The target was a DUF4248 domain-containing protein from Bacteroidota, possibly a single domain of it.

Target sequence: MNTQNLTVKRPITIRPASIKELADMYEMDRKTMARWLKPHVERIGERIGWYYNVRQMEIIFEVLGFPPCMDNP

Starting antibody Fv, with the heavy chain (HC) and light chain (LC) each numbered sequentially: VH: DVQLVESGGGLVQPGGSRKLSCAASGFTFSSHSMHWVRQAPEMGLEWVAYISKGGRMKYYGDTVKGRFTISRDNPKNTLFLQMTSLRSEDTAMYYCARDDNSDDDDLYPMDYWGQGTSVTVSS VL: NIMLTQSPSSLAVSAGERVTMSCKSTQSLLFEEDNKNLLAWYQQKPGQSPKLLIYWASTRDSGVPDRFTGSGSGTDFTLTINSVQPEDLAVYYCHQHLFLSTFGGGTKLEIK

In silico complex, binder last:
Amino acid sequence: MNTQNLTVKRPITIRPASIKELADMYEMDRKTMARWLKPHVERIGERIGWYYNVRQMEIIFEVLGFPPCMDNP
Amino acid sequence: DVQLVESGGGLVQPGGSRKLSCAASGFTFSSHSMHWVRQAPEMGLEWVAYISKGGRMKYYGDTVKGRFTISRDNPKNTLFLQMTSLRSEDTAMYYCARDDNSDDDDLYPMDYWGQGTSVTVSS
Amino acid sequence: NIMLTQSPSSLAVSAGERVTMSCKSTQSLLFEEDNKNLLAWYQQKPGQSPKLLIYWASTRDSGVPDRFTGSGSGTDFTLTINSVQPEDLAVYYCHQHLFLSTFGGGTKLEIK
Repeated sequence: MNTQNLTVKRPITIRPASIKELADMYEMDRKTMARWLKPHVERIGERIGWYYNVRQMEIIFEVLGFPPCMDNP
Repeated sequence: DVQLVESGGGLVQPGGSRKLSCAASGFTFSSHSMHWVRQAPEMGLEWVAYISKGGRMKYYGDTVKGRFTISRDNPKNTLFLQMTSLRSEDTAMYYCARDDNSDDDDLYPMDYWGQGTSVTVSS
Repeated sequence: NIMLTQSPSSLAVSAGERVTMSCKSTQSLLFEEDNKNLLAWYQQKPGQSPKLLIYWASTRDSGVPDRFTGSGSGTDFTLTINSVQPEDLAVYYCHQHLFLSTFGGGTKLEIK
């Protein structure tokens, strides 16, 4: 996405993300993100490789709320 | 060295509003997440709110969700708690507390607390 | 939500006696990546703000006397004072910071 698209409201699109990408969305470091996900691991499941899939991301957003970059249009 | 000074408390009527401030000094304020914690008279500690170092992530205890808003002004080293729809059970000493320095990656708990500011909700 | 239950709610002992108090969590507080239990103990003396005593279940904060000992892991934690002094009159709170923040109900220590 180029800089011109940064001013447009984004649709709610849930994509796979690494723990680093997820931490950036929530304004925390990777270790803090891992810590906050830990109590919810039974619902979320373990990462596959270094990514969470779309279903896992949906659950993460349900238990932690949407991060600021994902406005609900 | 590290100082947190709360202000803005006082007497308020039920249904009223009040904004608390916490002035920080002696550390890099913008590098720390911050909390509000309250203590009703003769009661234990109750966590109220959390705000991330950048101010974009905010979380609230169930008893205040929807009525209180945490915010921060990093250039002014100030933390805020906007309280609305106040009830008698909100009567408490309100403390601000410093959280974990995320740059250190050390998982420390709240290490410094202010002296508190008293809010009394009474008709 | 992670809940913490402290016991007893209060106790009274003579100076020099050994005291134990308990904190139990509804979920494990062990952060396995760092092998740290994210459980802290705070002391609140009358009329004062809470003061950090113990973090990571068993590490004393700077300046805390060695008569204060934290122990336990996972869901069960203990604060022990090995020779209570008159200045230890306080309420003691356990606190978890694994996810958000939760305080226990407190244990009030009185000196006879």

All structures and binding effects described here were computed, not measured.

## Mutant 1

HC Y59M + LC L98F was predicted to be an improvement over the starting Fv, which had no reliable binding pose. In the mutant, HC Met59 in CDR-H2 lay against target Trp36 and Leu64. LC Phe98 in CDR-L3 rested against target Arg35, Lys38 and Pro39 and made a backbone hydrogen bond to Arg35. Flexible methionine plausibly suited the hydrophobic patch, while the phenyl ring could cover proline and the aliphatic stems of the basic residues. Neither swap could be credited alone, and the pair became the working design.

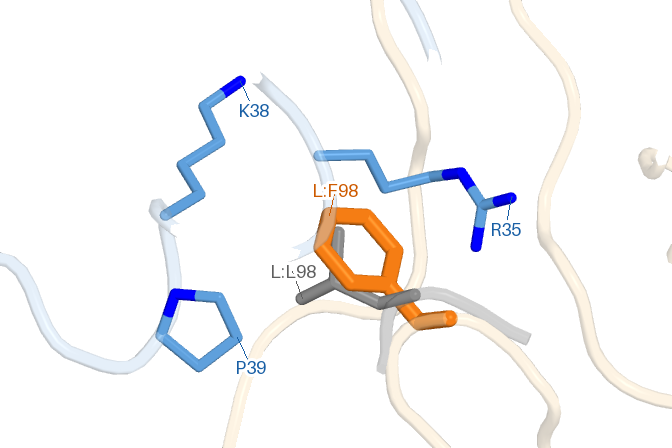
LC L98F beside target Arg35, Lys38 and Pro39, with the old side chain in gray, the new one in orange and target residues in blue. Only one of the repeated predictions is pictured each time, with dashes for its possible hydrogen bonds; the discussion ignores those that don't recur across predictions.

## Mutant 2

With LC F31D + H97R installed, the Fv was expected to be a far inferior binder. LC Phe31 in CDR-L1 had lain against target Lys31 and Arg35, and LC His97 in CDR-L3 had made a backbone hydrogen bond to Arg35. The mutant could not be placed reliably. Aspartate offered a complementary charge but gave up the ring's surface, and the new arginine may have been repelled by the basic patch. Both swaps were discarded.

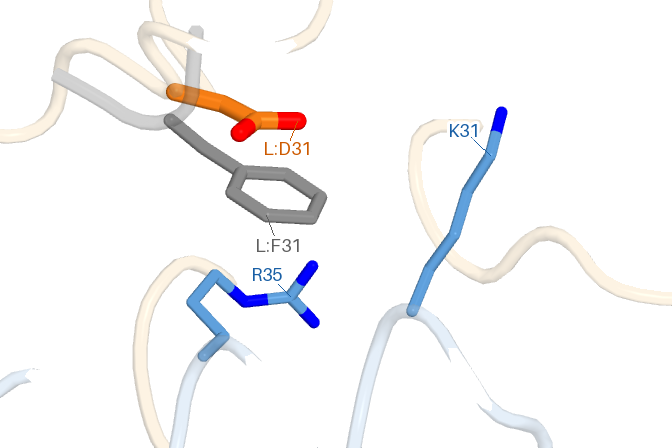
LC F31D with target Lys31 and Arg35.

## Mutant 3

With HC R56D in place, predicted binding was much weaker than for the working design. HC Arg56 in CDR-H2 had formed a salt bridge with target Glu27 and touched Pro68, both loop residues. Aspartate left no dependable pose, probably because it replaced a long cation with a short anion facing glutamate. Arginine was kept.

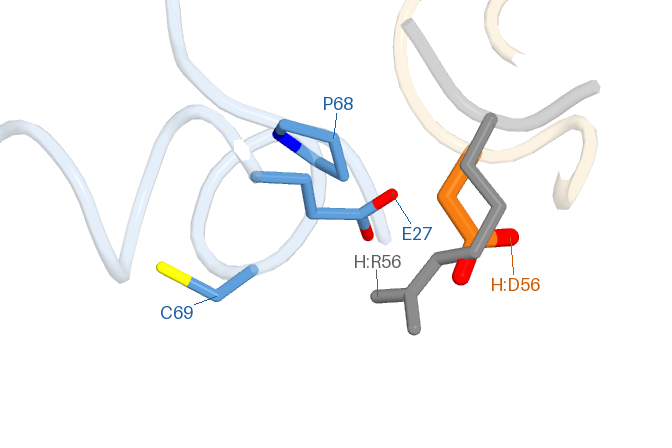
HC R56D with target Glu27, Pro68 and Cys69.

## Mutant 4

The HC D106E form performed on a par with the working design in the predictions. HC Asp106 in CDR-H3 had touched target Thr32 and formed a salt bridge with Arg35. Glutamate still touched Thr32 but met Arg35 through a backbone hydrogen bond instead. The salt bridge from LC Glu32 to target Lys38 and the bond from LC His97 to Arg35 also disappeared. The longer acid appeared to be tolerated without benefit, and it was not adopted.

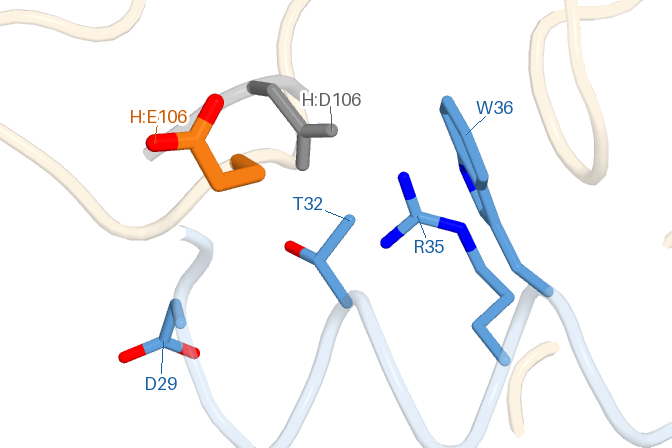
HC D106E with target Asp29, Thr32, Arg35 and Trp36.

## Mutant 5

LC L100F was likely a major setback for binding. LC Leu100 in CDR-L3 had sat against target Trp36, whereas phenylalanine yielded no credible complex. Although aromatic rings often pair well, this one may have been too large or rigid for the space beside the indole. Leucine stayed.

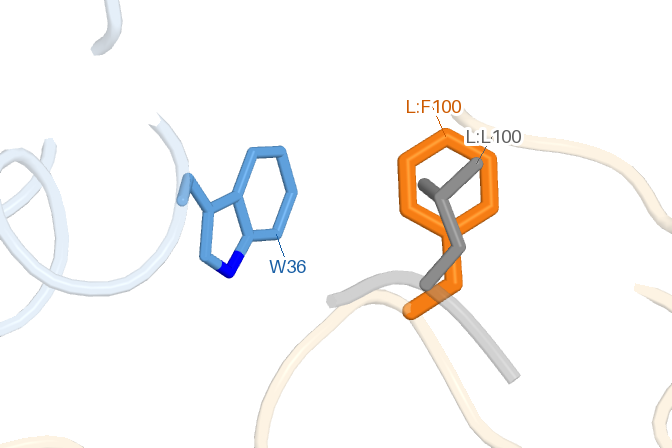
LC L100F with target Trp36.

## Mutant 6

HC R56Y was predicted to make a far inferior binder. The salt bridge to target Glu27 and the contact with Pro68 gave way to an uncertain pose. Tyrosine could in principle stack on proline, but it could not form an ion pair. With both an acidic and a neutral replacement disfavored, the positive charge at HC position 56 appeared important, and arginine was retained.

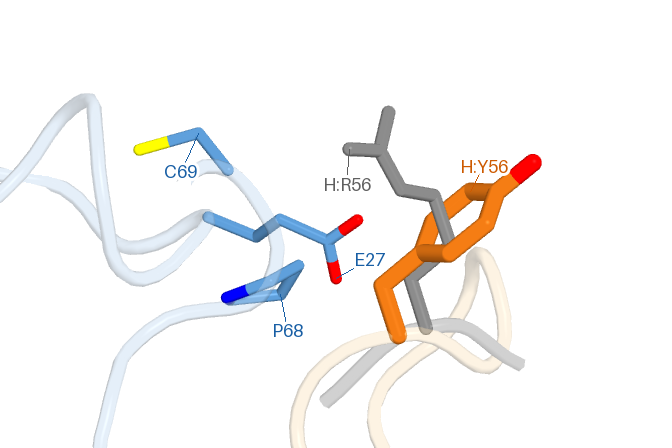
HC R56Y with target Glu27, Pro68 and Cys69.

## Mutant 7

With LC F31Y in place, modelled binding was weaker than for the working design. LC Phe31 had rested against target Lys31 and Arg35, but the tyrosine variant had no well-defined pose. The only addition was a hydroxyl, which may have been costly to bury against the nonpolar parts of those side chains. The swap was dropped.

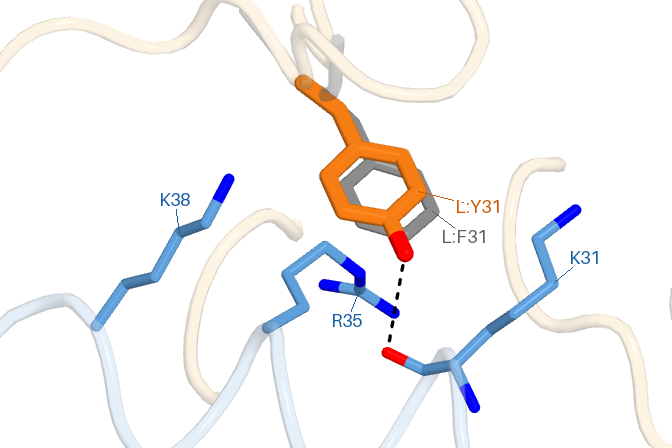
LC F31Y with target Lys31, Arg35 and Lys38.

## Mutant 8

The LC D34Q + F98Q form was computed to perform far worse than the working design. LC Asp34 in CDR-L1 had formed a salt bridge with target Lys31, and LC Phe98 had covered Arg35, Lys38 and Pro39. No trustworthy pose remained. The glutamines removed both a complementary charge and a broad nonpolar face, and either loss could have been responsible. Neither swap was kept.

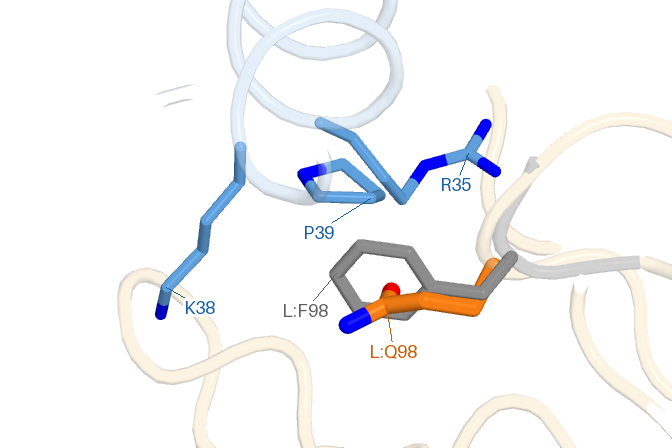
LC F98Q with target Arg35, Lys38 and Pro39.

## Mutant 9

LC F31W + L38F was likely an improvement in binding. In CDR-L1, LC Phe31 had touched target Lys31 and Arg35, while tryptophan covered Ala34, Arg35 and Lys38 along the same helix. LC Phe38 met Arg35 as leucine had, but its ring could allow a cation–π interaction.

In CDR-H3, HC Asp105 gained contact with target Met28 and a hydrogen bond to the Asp29 backbone, and HC Asp106 gained a hydrogen bond to Trp36. The salt bridge from LC Glu32 to target Lys38 was lost. The pair was carried forward as the working design.

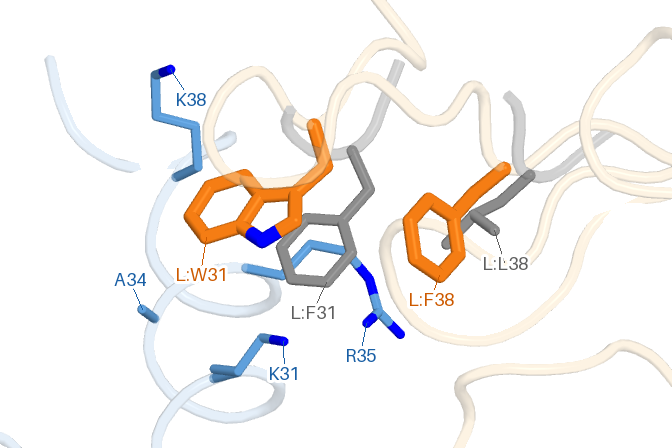
LC F31W + L38F with target Lys31, Ala34, Arg35 and Lys38.

## Mutant 10

With the reversion LC W31F installed, the Fv was expected to be a superior binder. Phenylalanine kept tryptophan's contacts with target Ala34, Arg35 and Lys38 and also reached Lys31, suggesting that the smaller ring fitted the helix better. LC Glu33 gained a salt bridge with target Arg30, while HC Asp106 lost its bond to Trp36.

This became the working design. It differed from mutant 1 only by LC L38F, which identified that swap as the source of the predicted gain in mutant 9.

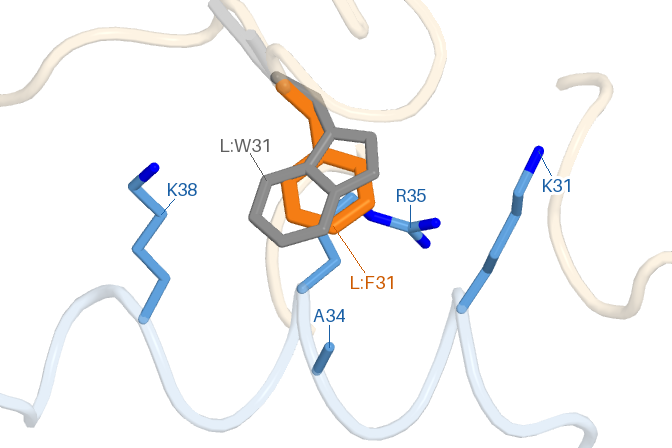
LC W31F with target Lys31, Ala34, Arg35 and Lys38.

## Mutant 11

With LC F99L + L100I in place, predicted binding was much weaker than for the working design. LC Phe99 in CDR-L3 had nestled against target Trp36, His40 and Leu64, while LC Leu100 by then had no persistent target contact. The mutant lacked a reliable pose. Losing the ring was a plausible cause, but β-branched isoleucine could also have disturbed the loop. Both swaps were rejected.

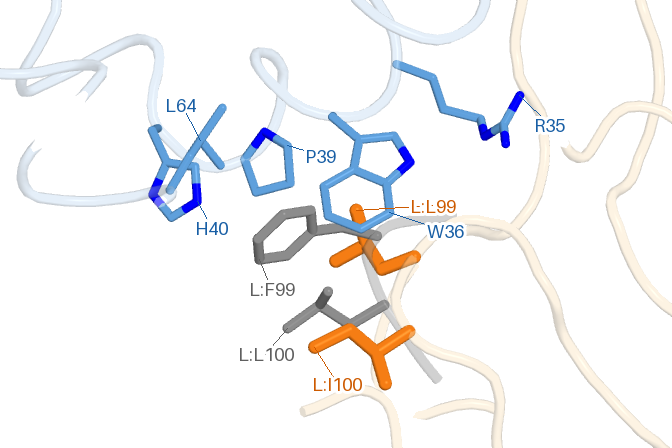
LC F99L + L100I with target Arg35, Trp36, Pro39, His40 and Leu64.

## Mutant 12

The HC M57S + LC F31W form performed far worse than the working design in the predictions. HC Met57 in CDR-H2 had spanned target Tyr26 and Pro68. Serine still touched Tyr26 and hydrogen-bonded to its backbone, but no longer reached Pro68. LC Trp31 again missed target Lys31, and the bridge from LC Glu33 to target Arg30 was lost.

New contacts, including a hydrogen bond from HC Ser52 to target Glu27, did not compensate. The deficit exceeded that between mutants 9 and 10, which differed only at LC position 31, suggesting that methionine's nonpolar reach also mattered. Neither swap was retained.

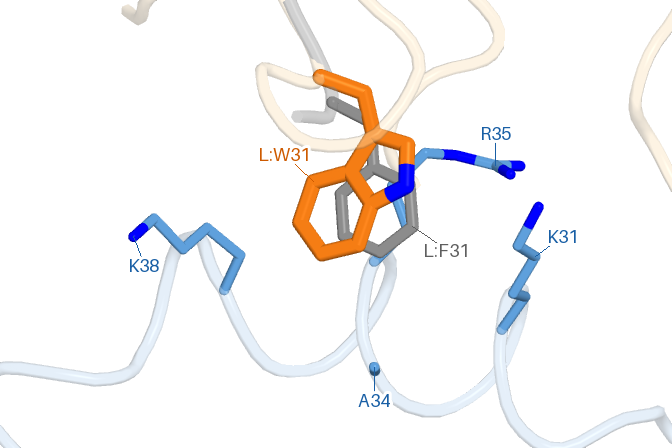
LC F31W with target Lys31, Ala34, Arg35 and Lys38.

## Mutant 13

HC D105K + LC F31W was likely a setback for binding. HC Asp105 had touched target Met28 and Thr32 and made backbone hydrogen bonds with Asp29 and Thr32, despite sharing the charge of Asp29. Lysine might have paired with that acid, yet it made no lasting target contact. HC Asp106 also lost its backbone bond to target Arg35.

LC Trp31 once more lacked the contact with target Lys31, and LC Glu33 lost its bridge to Arg30. Because tryptophan was already unfavorable alone, the lysine's contribution remained uncertain. The working design was unchanged.

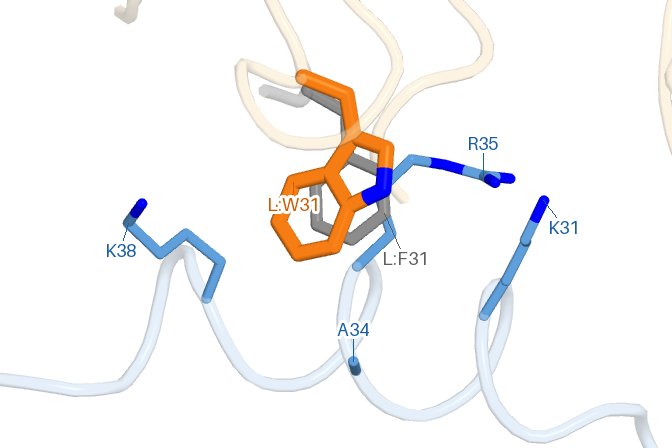
LC F31W with target Lys31, Ala34, Arg35 and Lys38.

## Mutant 14

HC D106S + LC H97Q was modelled as an inferior binder. HC Asp106 had engaged target Arg35 through a salt bridge and a backbone hydrogen bond, whereas serine only grazed Asp29, Thr32 and Arg35. Neighboring HC Asp105 lost its contact with target Met28 and a backbone bond to Asp29. LC Gln97 preserved histidine's backbone bond to Arg35. The contacts therefore pointed to the missing acid, although the swaps were not tested separately. Both were set aside.

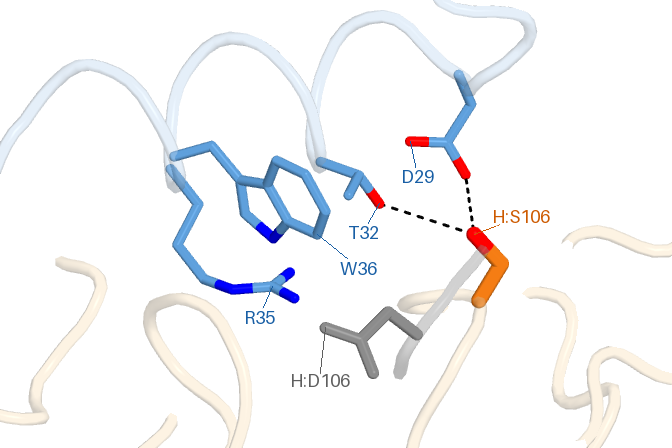
HC D106S with target Asp29, Thr32, Arg35 and Trp36.

## Mutant 15

With HC S33E in place, predicted binding was stronger than for the working design. Neither serine nor glutamate at this CDR-H1 position made steady contact with the target, so direct contacts did not explain the gain. HC Asp106 recovered its hydrogen bond to target Trp36, possibly through an indirect effect on CDR-H3. The swap was kept.

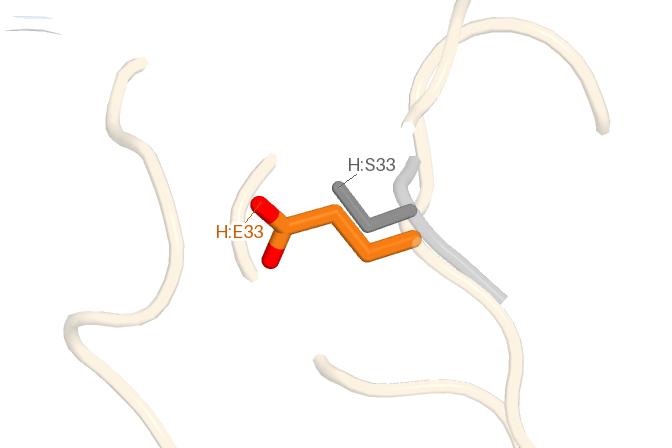
HC S33E, with no target residue close enough to be drawn.

## Final design

Mutant 15 was the best design overall, combining HC S33E + Y59M with LC L38F + L98F. It had a confidently modelled interface and was predicted to bind far better than the starting Fv.

Final sequence: VH: DVQLVESGGGLVQPGGSRKLSCAASGFTFSSHEMHWVRQAPEMGLEWVAYISKGGRMKMYGDTVKGRFTISRDNPKNTLFLQMTSLRSEDTAMYYCARDDNSDDDDLYPMDYWGQGTSVTVSS VL: NIMLTQSPSSLAVSAGERVTMSCKSTQSLLFEEDNKNFLAWYQQKPGQSPKLLIYWASTRDSGVPDRFTGSGSGTDFTLTINSVQPEDLAVYYCHQHFFLSTFGGGTKLEIK

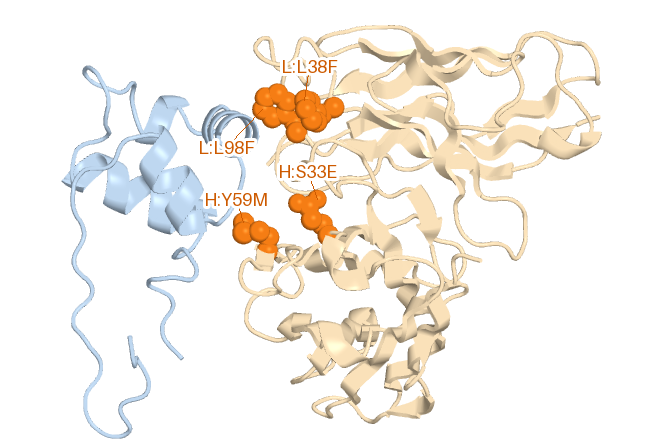
The final complex, with the target in pale blue, the binder in pale orange and side chains that differ from the start as orange spheres.

## What the predictions favored

The interface centered on the target helix bearing Lys31, Arg35, Trp36 and Lys38. The predictions favored phenylalanine at LC positions 31, 38 and 98 around Arg35, supported by a backbone bond from LC His97. Acids complemented the basic residues: HC Asp106 paired with target Arg35, LC Asp34 with target Lys31, and LC Glu32 with target Lys38.

Target Trp36 and Leu64 were best served by the hydrophobic side chains of HC Met59 and LC Phe99, with HC Tyr50 also against Trp36. Toward the target loops, the preferred designs had positively charged HC Arg56 facing Glu27, nonpolar HC Met57 reaching Tyr26 and Pro68, and HC Asp105 hydrogen-bonding around Asp29 and Thr32. Glutamate was favored at HC position 33 despite lying outside the contact surface.

The clearest changes to avoid were removing the positive charge at HC position 56, placing tyrosine or tryptophan at LC position 31, and enlarging LC Leu100 to phenylalanine. Paired swaps also argued, less conclusively, against giving up the rings at LC positions 98 and 99, the methionine at HC position 57, or the acids facing the basic helix.